Mutating a nanobody against ribosomal protein bS20

The target was small ribosomal subunit protein bS20 from the PVC group of bacteria: MAEEKSEKNKKTRRPSPLKRDIQDERRRLHNKQFRSRVRTTIRVLQEALQASDKAKHTEMLSELFSLMDKGVKTGVFKQNKADRTKSRFAKTA

The starting binder was a 125-residue nanobody, numbered sequentially along its chain: QVQLQESGGGLVQPGGSLRLSCAASGLIDDIIYMGWFRQAPGKEREFVAMIVVMIDIPDYADSVKGRFTISRDNGKNTVYLQMDSLKPEDTAVYYCAAVRDIGVPFRNSEEIDSWGQGTQVTVSS

Predicted starting complex, target first:
Amino acid sequence: MAEEKSEKNKKTRRPSPLKRDIQDERRRLHNKQFRSRVRTTIRVLQEALQASDKAKHTEMLSELFSLMDKGVKTGVFKQNKADRTKSRFAKTA
Amino acid sequence: QVQLQESGGGLVQPGGSLRLSCAASGLIDDIIYMGWFRQAPGKEREFVAMIVVMIDIPDYADSVKGRFTISRDNGKNTVYLQMDSLKPEDTAVYYCAAVRDIGVPFRNSEEIDSWGQGTQVTVSS
Repeated sequence: MAEEKSEKNKKTRRPSPLKRDIQDERRRLHNKQFRSRVRTTIRVLQEALQASDKAKHTEMLSELFSLMDKGVKTGVFKQNKADRTKSRFAKTA
Repeated sequence: QVQLQESGGGLVQPGGSLRLSCAASGLIDDIIYMGWFRQAPGKEREFVAMIVVMIDIPDYADSVKGRFTISRDNGKNTVYLQMDSLKPEDTAVYYCAAVRDIGVPFRNSEEIDSWGQGTQVTVSS
């Protein structure tokens, strides 16, 4: 007559292995894309220096500083490395 | 100036591995890029890999991506090129290069002024 007591749903809330794999892949992709953006920003900054394009140089230097700060915040690189990078490229201004 | 000393070249069978080293000395505090070019007989020197020394961000030529890994030791500007899954097409003299001038990109060998002596890598049966 009565249905089973198995309706007592004690649902565990921990992520499944598949869900964790998806989150890990998104983090790896984000970090790969971030590092690629840093390389591109440095390359464009260097190209602006060689072309004597001061407006583009200023724009890219500002972008590089922002990326250094983001990289420290997200753990891609340590504060000391970011600070050295900013200092080296600031001398081109 | 910067002096560069390569080591680790040799003869290896296809599919094998080698690890190149390049130690920098002299005015090393200002090095911005270090990396590797290679030159096969009768060809121009071509970019292989580089690392942005300040933040350890690597870049690779498409022909070696996934097979070669560039890395750097802490504080003593020594870079390594781990070469896996070697092919006969990888046969070349491998040159270490360094850039101190922030306005000089690493990808154009004509603008680079600091080179090692080269180390031979031969991939043959």

The site was mostly helical and strongly basic. Target Arg35, Arg39, Arg43, Lys81, Arg84 and Arg88 lay among the nonpolar Val38, Ile42, Leu49, Met68, Phe77 and Phe89 and the polar Gln46, Gln50, Thr85 and Thr92. At the start, the binder's CDR1 reached Arg88 and Gln46, CDR2 spanned Arg35 to Arg39 and Lys81 to Arg88, and CDR3 met Gln46, Gln50 and the area around Phe89.

All structures and outcomes here were computed, and none rests on a binding measurement. Mutations always refer to the binder, and each round was compared with the parent, meaning the best design up to then.

Round 1 combined Asp30→Lys and Tyr33→Val in CDR1 and was predicted to bind far worse. Asp30 had made a backbone hydrogen bond with target Arg88, and Tyr33 had hydrogen-bonded to target Gln46. The variant could not be placed reliably. Lysine near Arg88 may have been repelled, but the two mutations were not separated.

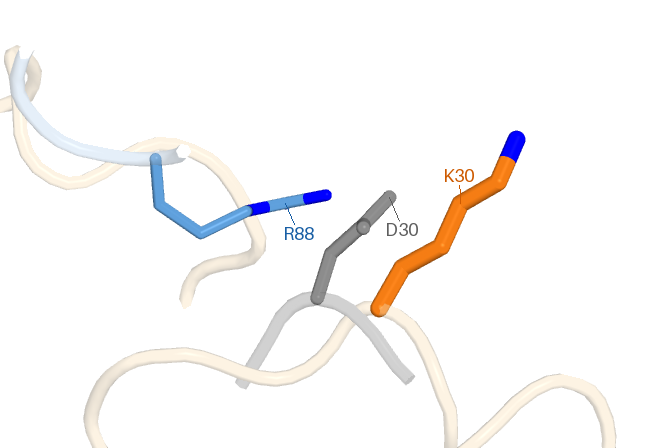
Asp30→Lys beside target Arg88, with the old side chain gray, the new one orange and target residues blue. These views use one predicted model apiece and draw its polar contacts as dashes; a bond that most other predictions lack is treated as absent in the text.

In round 2, Asp30→Glu with Ile102→Val strengthened the modelled interaction. Glu30 kept both the negative charge and the backbone bond to Arg88. In CDR3, the smaller Val102 lost target Thr92 but still lay against Arg88 and Phe89 and kept its backbone bond to Gln46. Binder Ile55 gained contact with Thr85, and binder Arg100 a backbone bond to Arg88, so the benefit may have come from a small resettling. This became the parent.

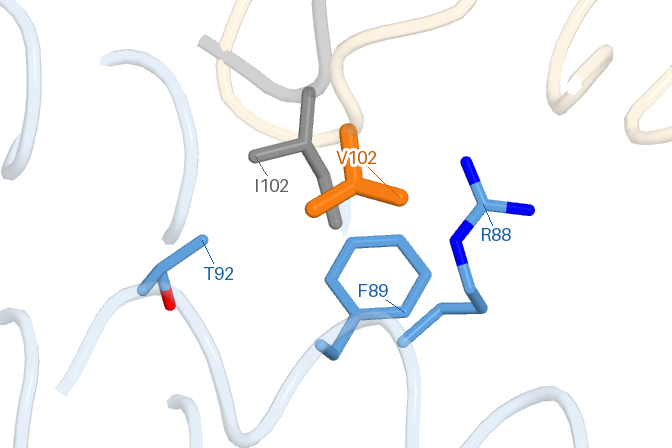
Ile102→Val with target Arg88, Phe89 and Thr92.

Round 3 introduced Ile28→Thr, Tyr33→Asp and Pro105→Thr, which were predicted to destabilize the complex severely. No dependable pose emerged. Ile28 had no steady target contact, but Tyr33 had bonded to Gln46, and Pro105 had rested against Gln50. Replacing proline might also have loosened CDR3.

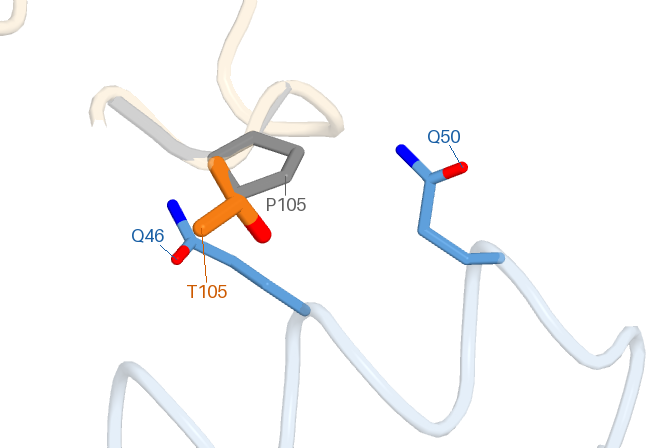
Pro105→Thr, laid onto the parent's pose, with target Gln46 and Gln50.

Asp29→Gly and Val102→Ile, in round 4, made binding much less likely by the model and left the pose uncertain. Asp29 had only grazed target Arg84 and Arg88. Since the starting design had accommodated Ile102, suspicion fell more on glycine, which removed a charge near those arginines and added flexibility.

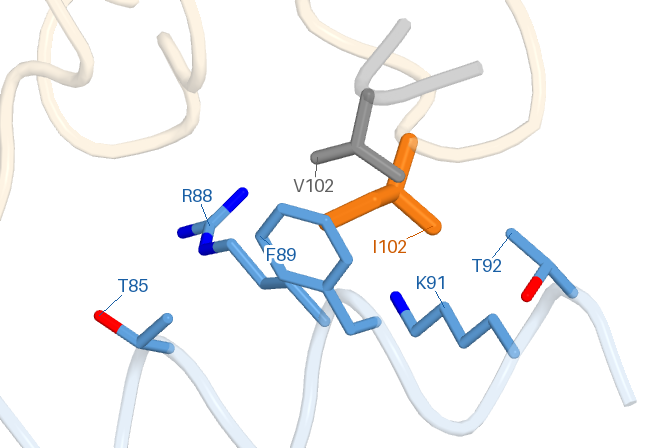
Val102→Ile with target Thr85, Arg88, Phe89, Lys91 and Thr92.

Round 5 brought Met54→Asp, Pro58→Thr and Arg107→Tyr, and the design was predicted to bind better. In CDR2, Met54 had leaned on target Arg84, Thr85 and Arg88, whereas Asp54 formed salt bridges with both arginines. In CDR3, Tyr107 removed a positive charge near target Arg43 and brushed Gln46. Thr58 gave up the backbone bond that Pro58 had made to Arg39. Binder Ile31 gained a backbone bond to Arg88 as Glu30 and Arg100 lost theirs. Better charge matching was the likely explanation, and all three mutations were carried forward.

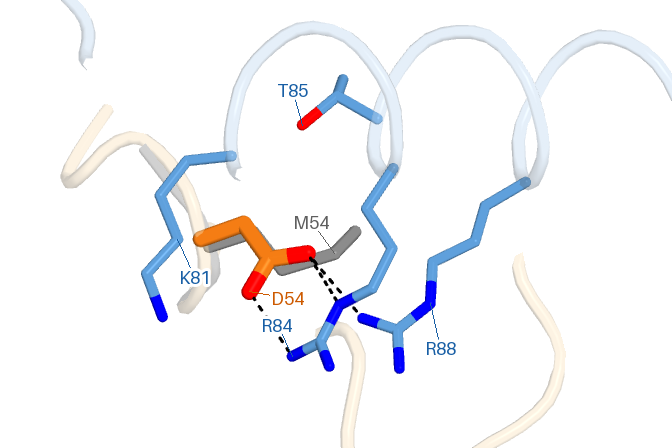
Met54→Asp with target Lys81, Arg84, Thr85 and Arg88.

With Glu30→Arg and Asp59→Asn in round 6, the modelled interaction got weaker. Glu30 had been at the fringe of Arg88, and Arg30 put a like charge near target Lys91. Asp59 of CDR2 had lain against Arg39 and salt-bridged to Arg43, while the similarly sized but neutral Asn59 held no steady contact. Both mutations made the binder more positive against an already basic surface.

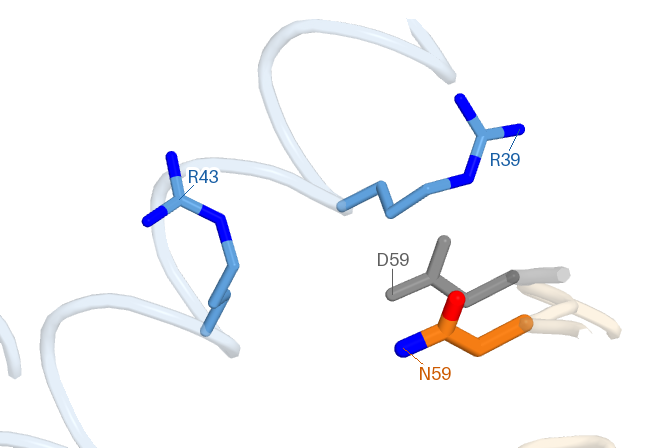
Asp59→Asn with target Arg39 and Arg43.

Round 7 paired Asp29→Ser with Asp54→Lys and was predicted to bind much worse. In this parent, Asp29 made a backbone bond to Arg88. The variant had no trustworthy pose, plausibly because Lys54 turned the attraction to Arg84 and Arg88 into repulsion, though Ser29 removed an acid too.

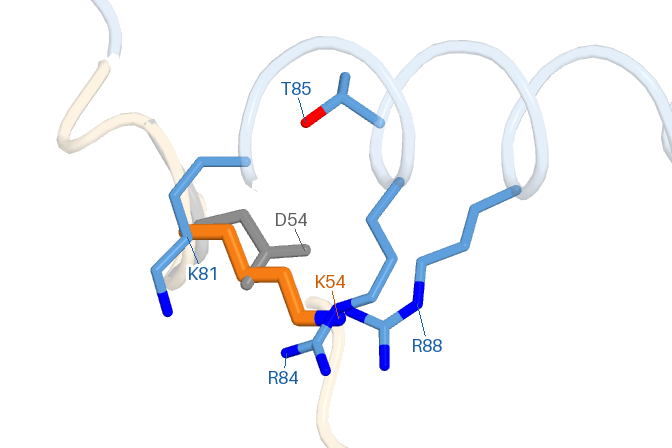
Asp54→Lys, laid onto the parent's pose, with target Lys81, Arg84, Thr85 and Arg88.

Ile32→Leu and Ile57→Val, in round 8, were predicted to destabilize the complex. Leu32 in CDR1 kept Arg88 and added Phe89, while binder Val102 lost contact with Arg88. In CDR2, Ile57 had nestled among target Arg35, Val38, Arg39 and Phe77, but valine reached only Val38 and Arg39. One carbon fewer may have left that recess underfilled.

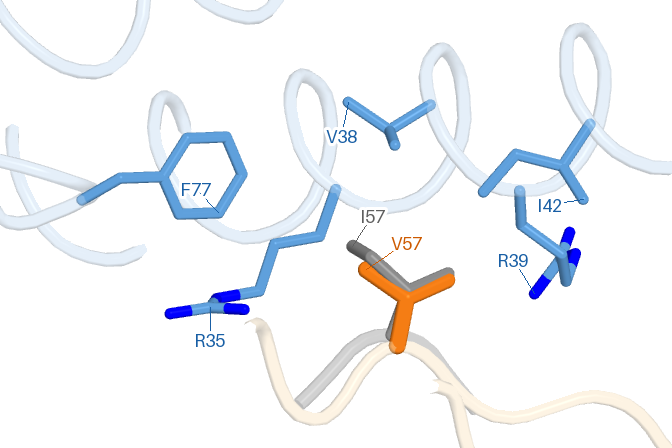
Ile57→Val with target Arg35, Val38, Arg39, Ile42 and Phe77.

Round 9 tried Tyr33→Asp with Asp54→Ala, and by the model the variant was far less likely to bind. Its placement was unresolved. Alanine could not sustain the salt bridges to Arg84 and Arg88, and the tyrosine that had bonded to Gln46 was gone as well, so either mutation could have been responsible.

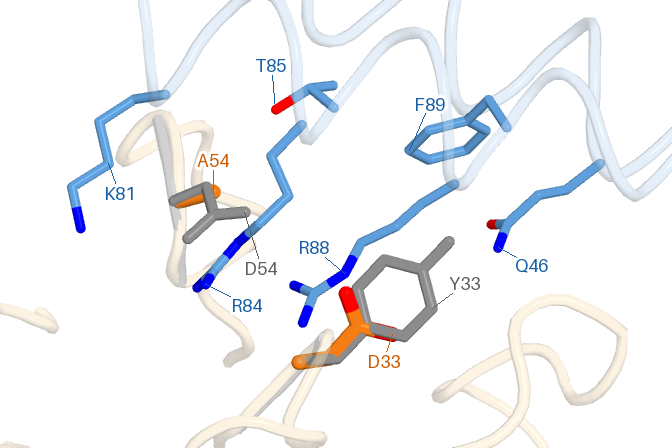
Asp54→Ala and Tyr33→Asp, laid onto the parent's pose, with target residues including Gln46, Arg84 and Arg88.

In round 10, Ile57→Tyr and Asp59→Lys greatly weakened the modelled interaction, and no convincing pose remained. Tyrosine may have been too bulky for the recess by Val38 and Phe77, while lysine put a positive charge where Asp59 had paired with Arg43.

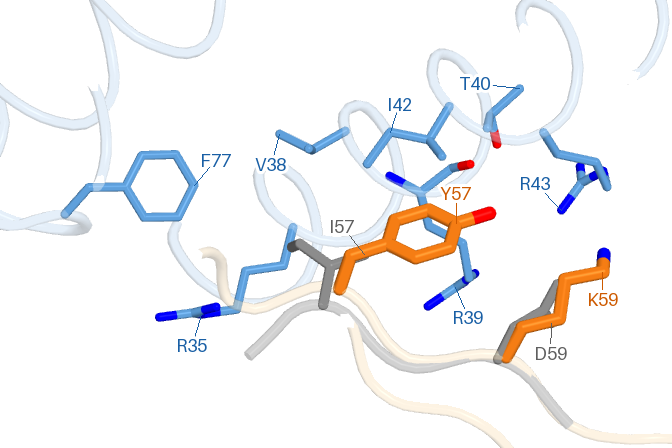
Ile57→Tyr and Asp59→Lys, laid onto the parent's pose, with target residues including Val38, Arg39, Arg43 and Phe77.

Round 11 made Ile32→Phe and Ile55→Lys, which were predicted to bind far worse. Ile32 had sat against Arg88. Ile55 of CDR2 had occupied a largely nonpolar patch of target Met68, Phe77 and Thr85, with a backbone bond to Arg35. The model could not settle on a pose. Burying a charge in that patch was probably costly, and the larger ring at 32 may have added crowding.

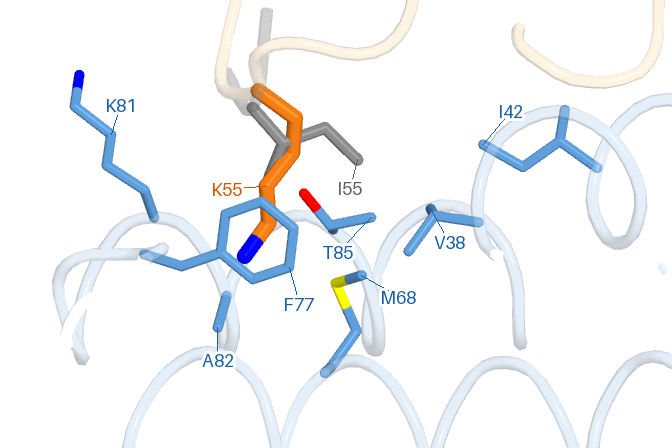
Ile55→Lys, laid onto the parent's pose, with target residues including Met68, Phe77, Lys81 and Thr85.

Val52→Ile and Gly103→Arg, in round 12, were predicted to stabilize the complex. In CDR3, Arg103 lay against target Thr92, which glycine had hardly reached. In CDR2, Ile52 only skimmed target Ile42, as valine had. These small contact changes did not establish which mutation helped, and both entered the parent.

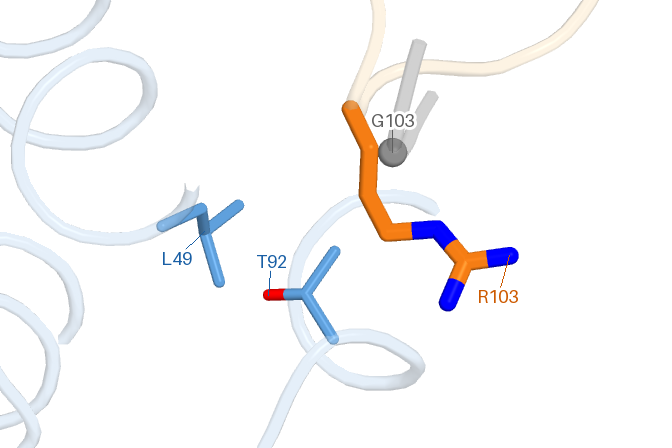
Gly103→Arg with target Leu49 and Thr92.

Round 13 combined Tyr33→Asp, Asp54→Glu and Val104→Ile, and predicted binding became much worse. Asp33 lost the Gln46 bond, and Ile104 in CDR3 lost valine's backbone bond to the same residue. Asp54 had salt-bridged to Lys81, Arg84 and Arg88 in this parent, but the longer Glu54 kept only the Arg84 bridge, suggesting that reach mattered as well as charge. Binder Ile57 also slipped off Val38.

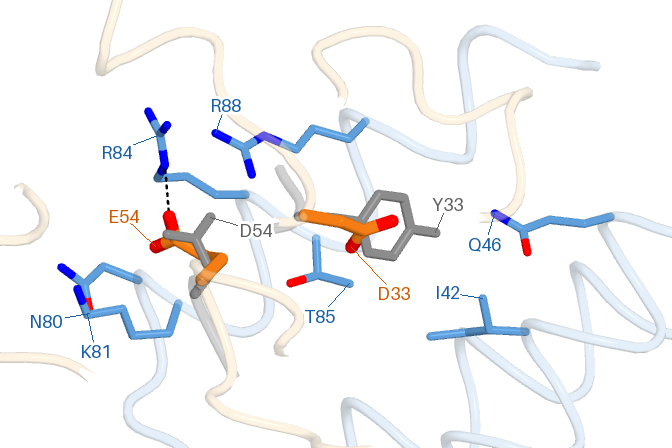
Asp54→Glu and Tyr33→Asp with target residues including Gln46, Lys81, Arg84 and Arg88.

Ile32→Leu, Tyr33→Ile and Tyr107→Phe left the modelled interaction essentially unchanged in round 14, so the parent stayed. Leu32 again added Phe89, Phe107 settled against Arg43, and Ile33 gave up the hydrogen bond to Gln46. That bond therefore seemed dispensable or easily offset. The tolerance of Leu32 here also pointed, tentatively, to Val57 as the problem in round 8.

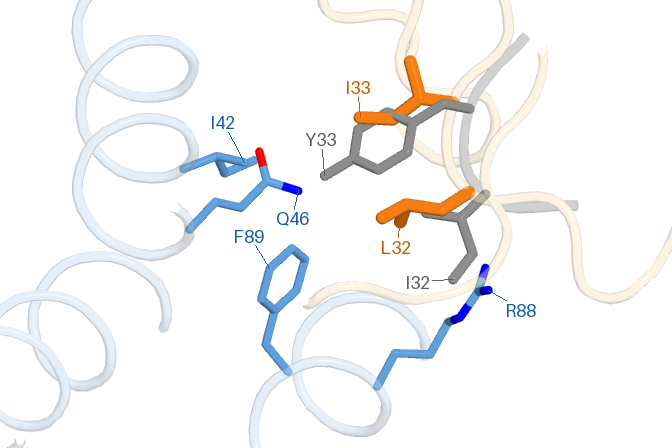
Ile32→Leu and Tyr33→Ile with target Ile42, Gln46, Arg88 and Phe89.

Round 15 introduced Tyr33→Val and the reversion Arg103→Gly, making the design more likely to bind by the model. Val33 had no steady target contact, and Gly103 only brushed Leu49 and Thr92. Elsewhere, binder Ile52 closed onto Ile42, Pro105 met Leu49, and framework Tyr60 gained a backbone bond to Arg43. Shedding two large side chains may have let the loops sit closer. This became the parent, and its acceptance of Val33 made Lys30 the likelier culprit in round 1.

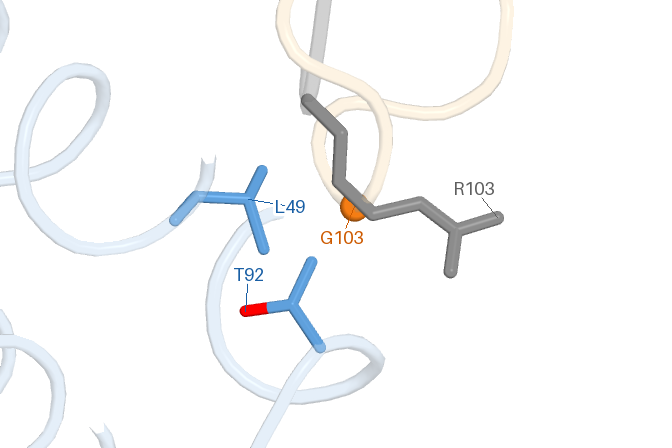
Arg103→Gly with target Leu49 and Thr92.

In round 16, Val104→Asn and Asn108→Arg in CDR3 were predicted to destabilize the complex heavily. Val104 had made a backbone bond to Gln46, and Asn108 had hydrogen-bonded to Gln50. The variant had no reliable pose. A polar residue at 104 may have disturbed the loop, and arginine added bulk and positive charge.

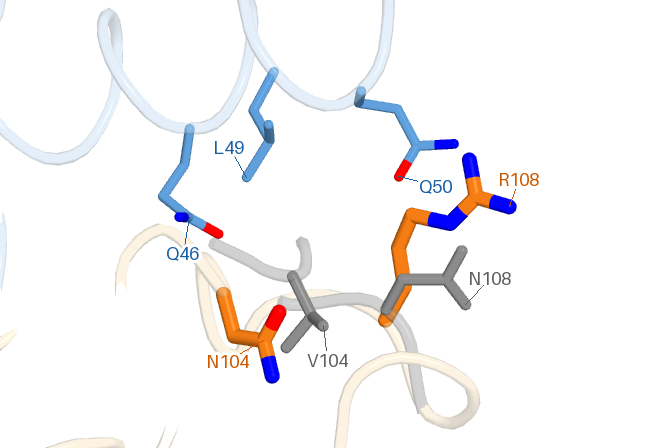
Val104→Asn and Asn108→Arg, laid onto the parent's pose, with target Gln46, Leu49 and Gln50.

The best design overall came from round 15. It had a confidently modelled interface and was predicted to bind far better than the start, carrying Asp30→Glu, Tyr33→Val, Val52→Ile, Met54→Asp, Pro58→Thr, Ile102→Val and Arg107→Tyr.

Its sequence was: QVQLQESGGGLVQPGGSLRLSCAASGLIDEIIVMGWFRQAPGKEREFVAMIIVDIDITDYADSVKGRFTISRDNGKNTVYLQMDSLKPEDTAVYYCAAVRDVGVPFYNSEEIDSWGQGTQVTVSS

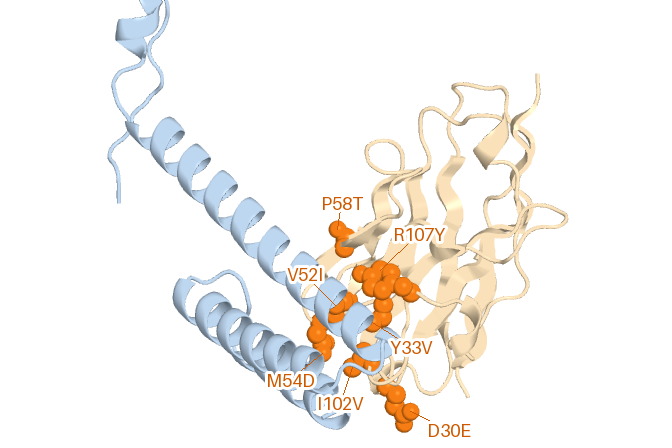
The whole final complex, with the target pale blue, the binder pale orange and side chains that differ from the start as orange spheres.

The predictions favored acids aimed at the target's arginines, although every round changed several residues and single-position preferences remained inferences. The clearest were binder Asp54 facing Arg84 and Arg88, and Asp59 facing Arg43, with acids also retained at 29 and 30. Between those charges, they favored well-fitted aliphatic side chains: binder Ile55 on Met68 and Phe77, Ile57 by Val38, Ile52 on Ile42, and Val102 on Phe89. In CDR3, backbone bonds from binder residues 102, 104 and 106 held target Gln46, Pro105 covered Leu49, Asn108 bonded to Gln50, and an uncharged aromatic at 107 suited Arg43. Position 33 tolerated valine or isoleucine, while every design with aspartate there fared badly in the model.

The predictions argued against positive charge at binder positions 30, 54, 55, 59 and 108, against losing Asp29, against lengthening or neutralizing Asp54, and against shrinking or enlarging Ile57 or replacing Val104.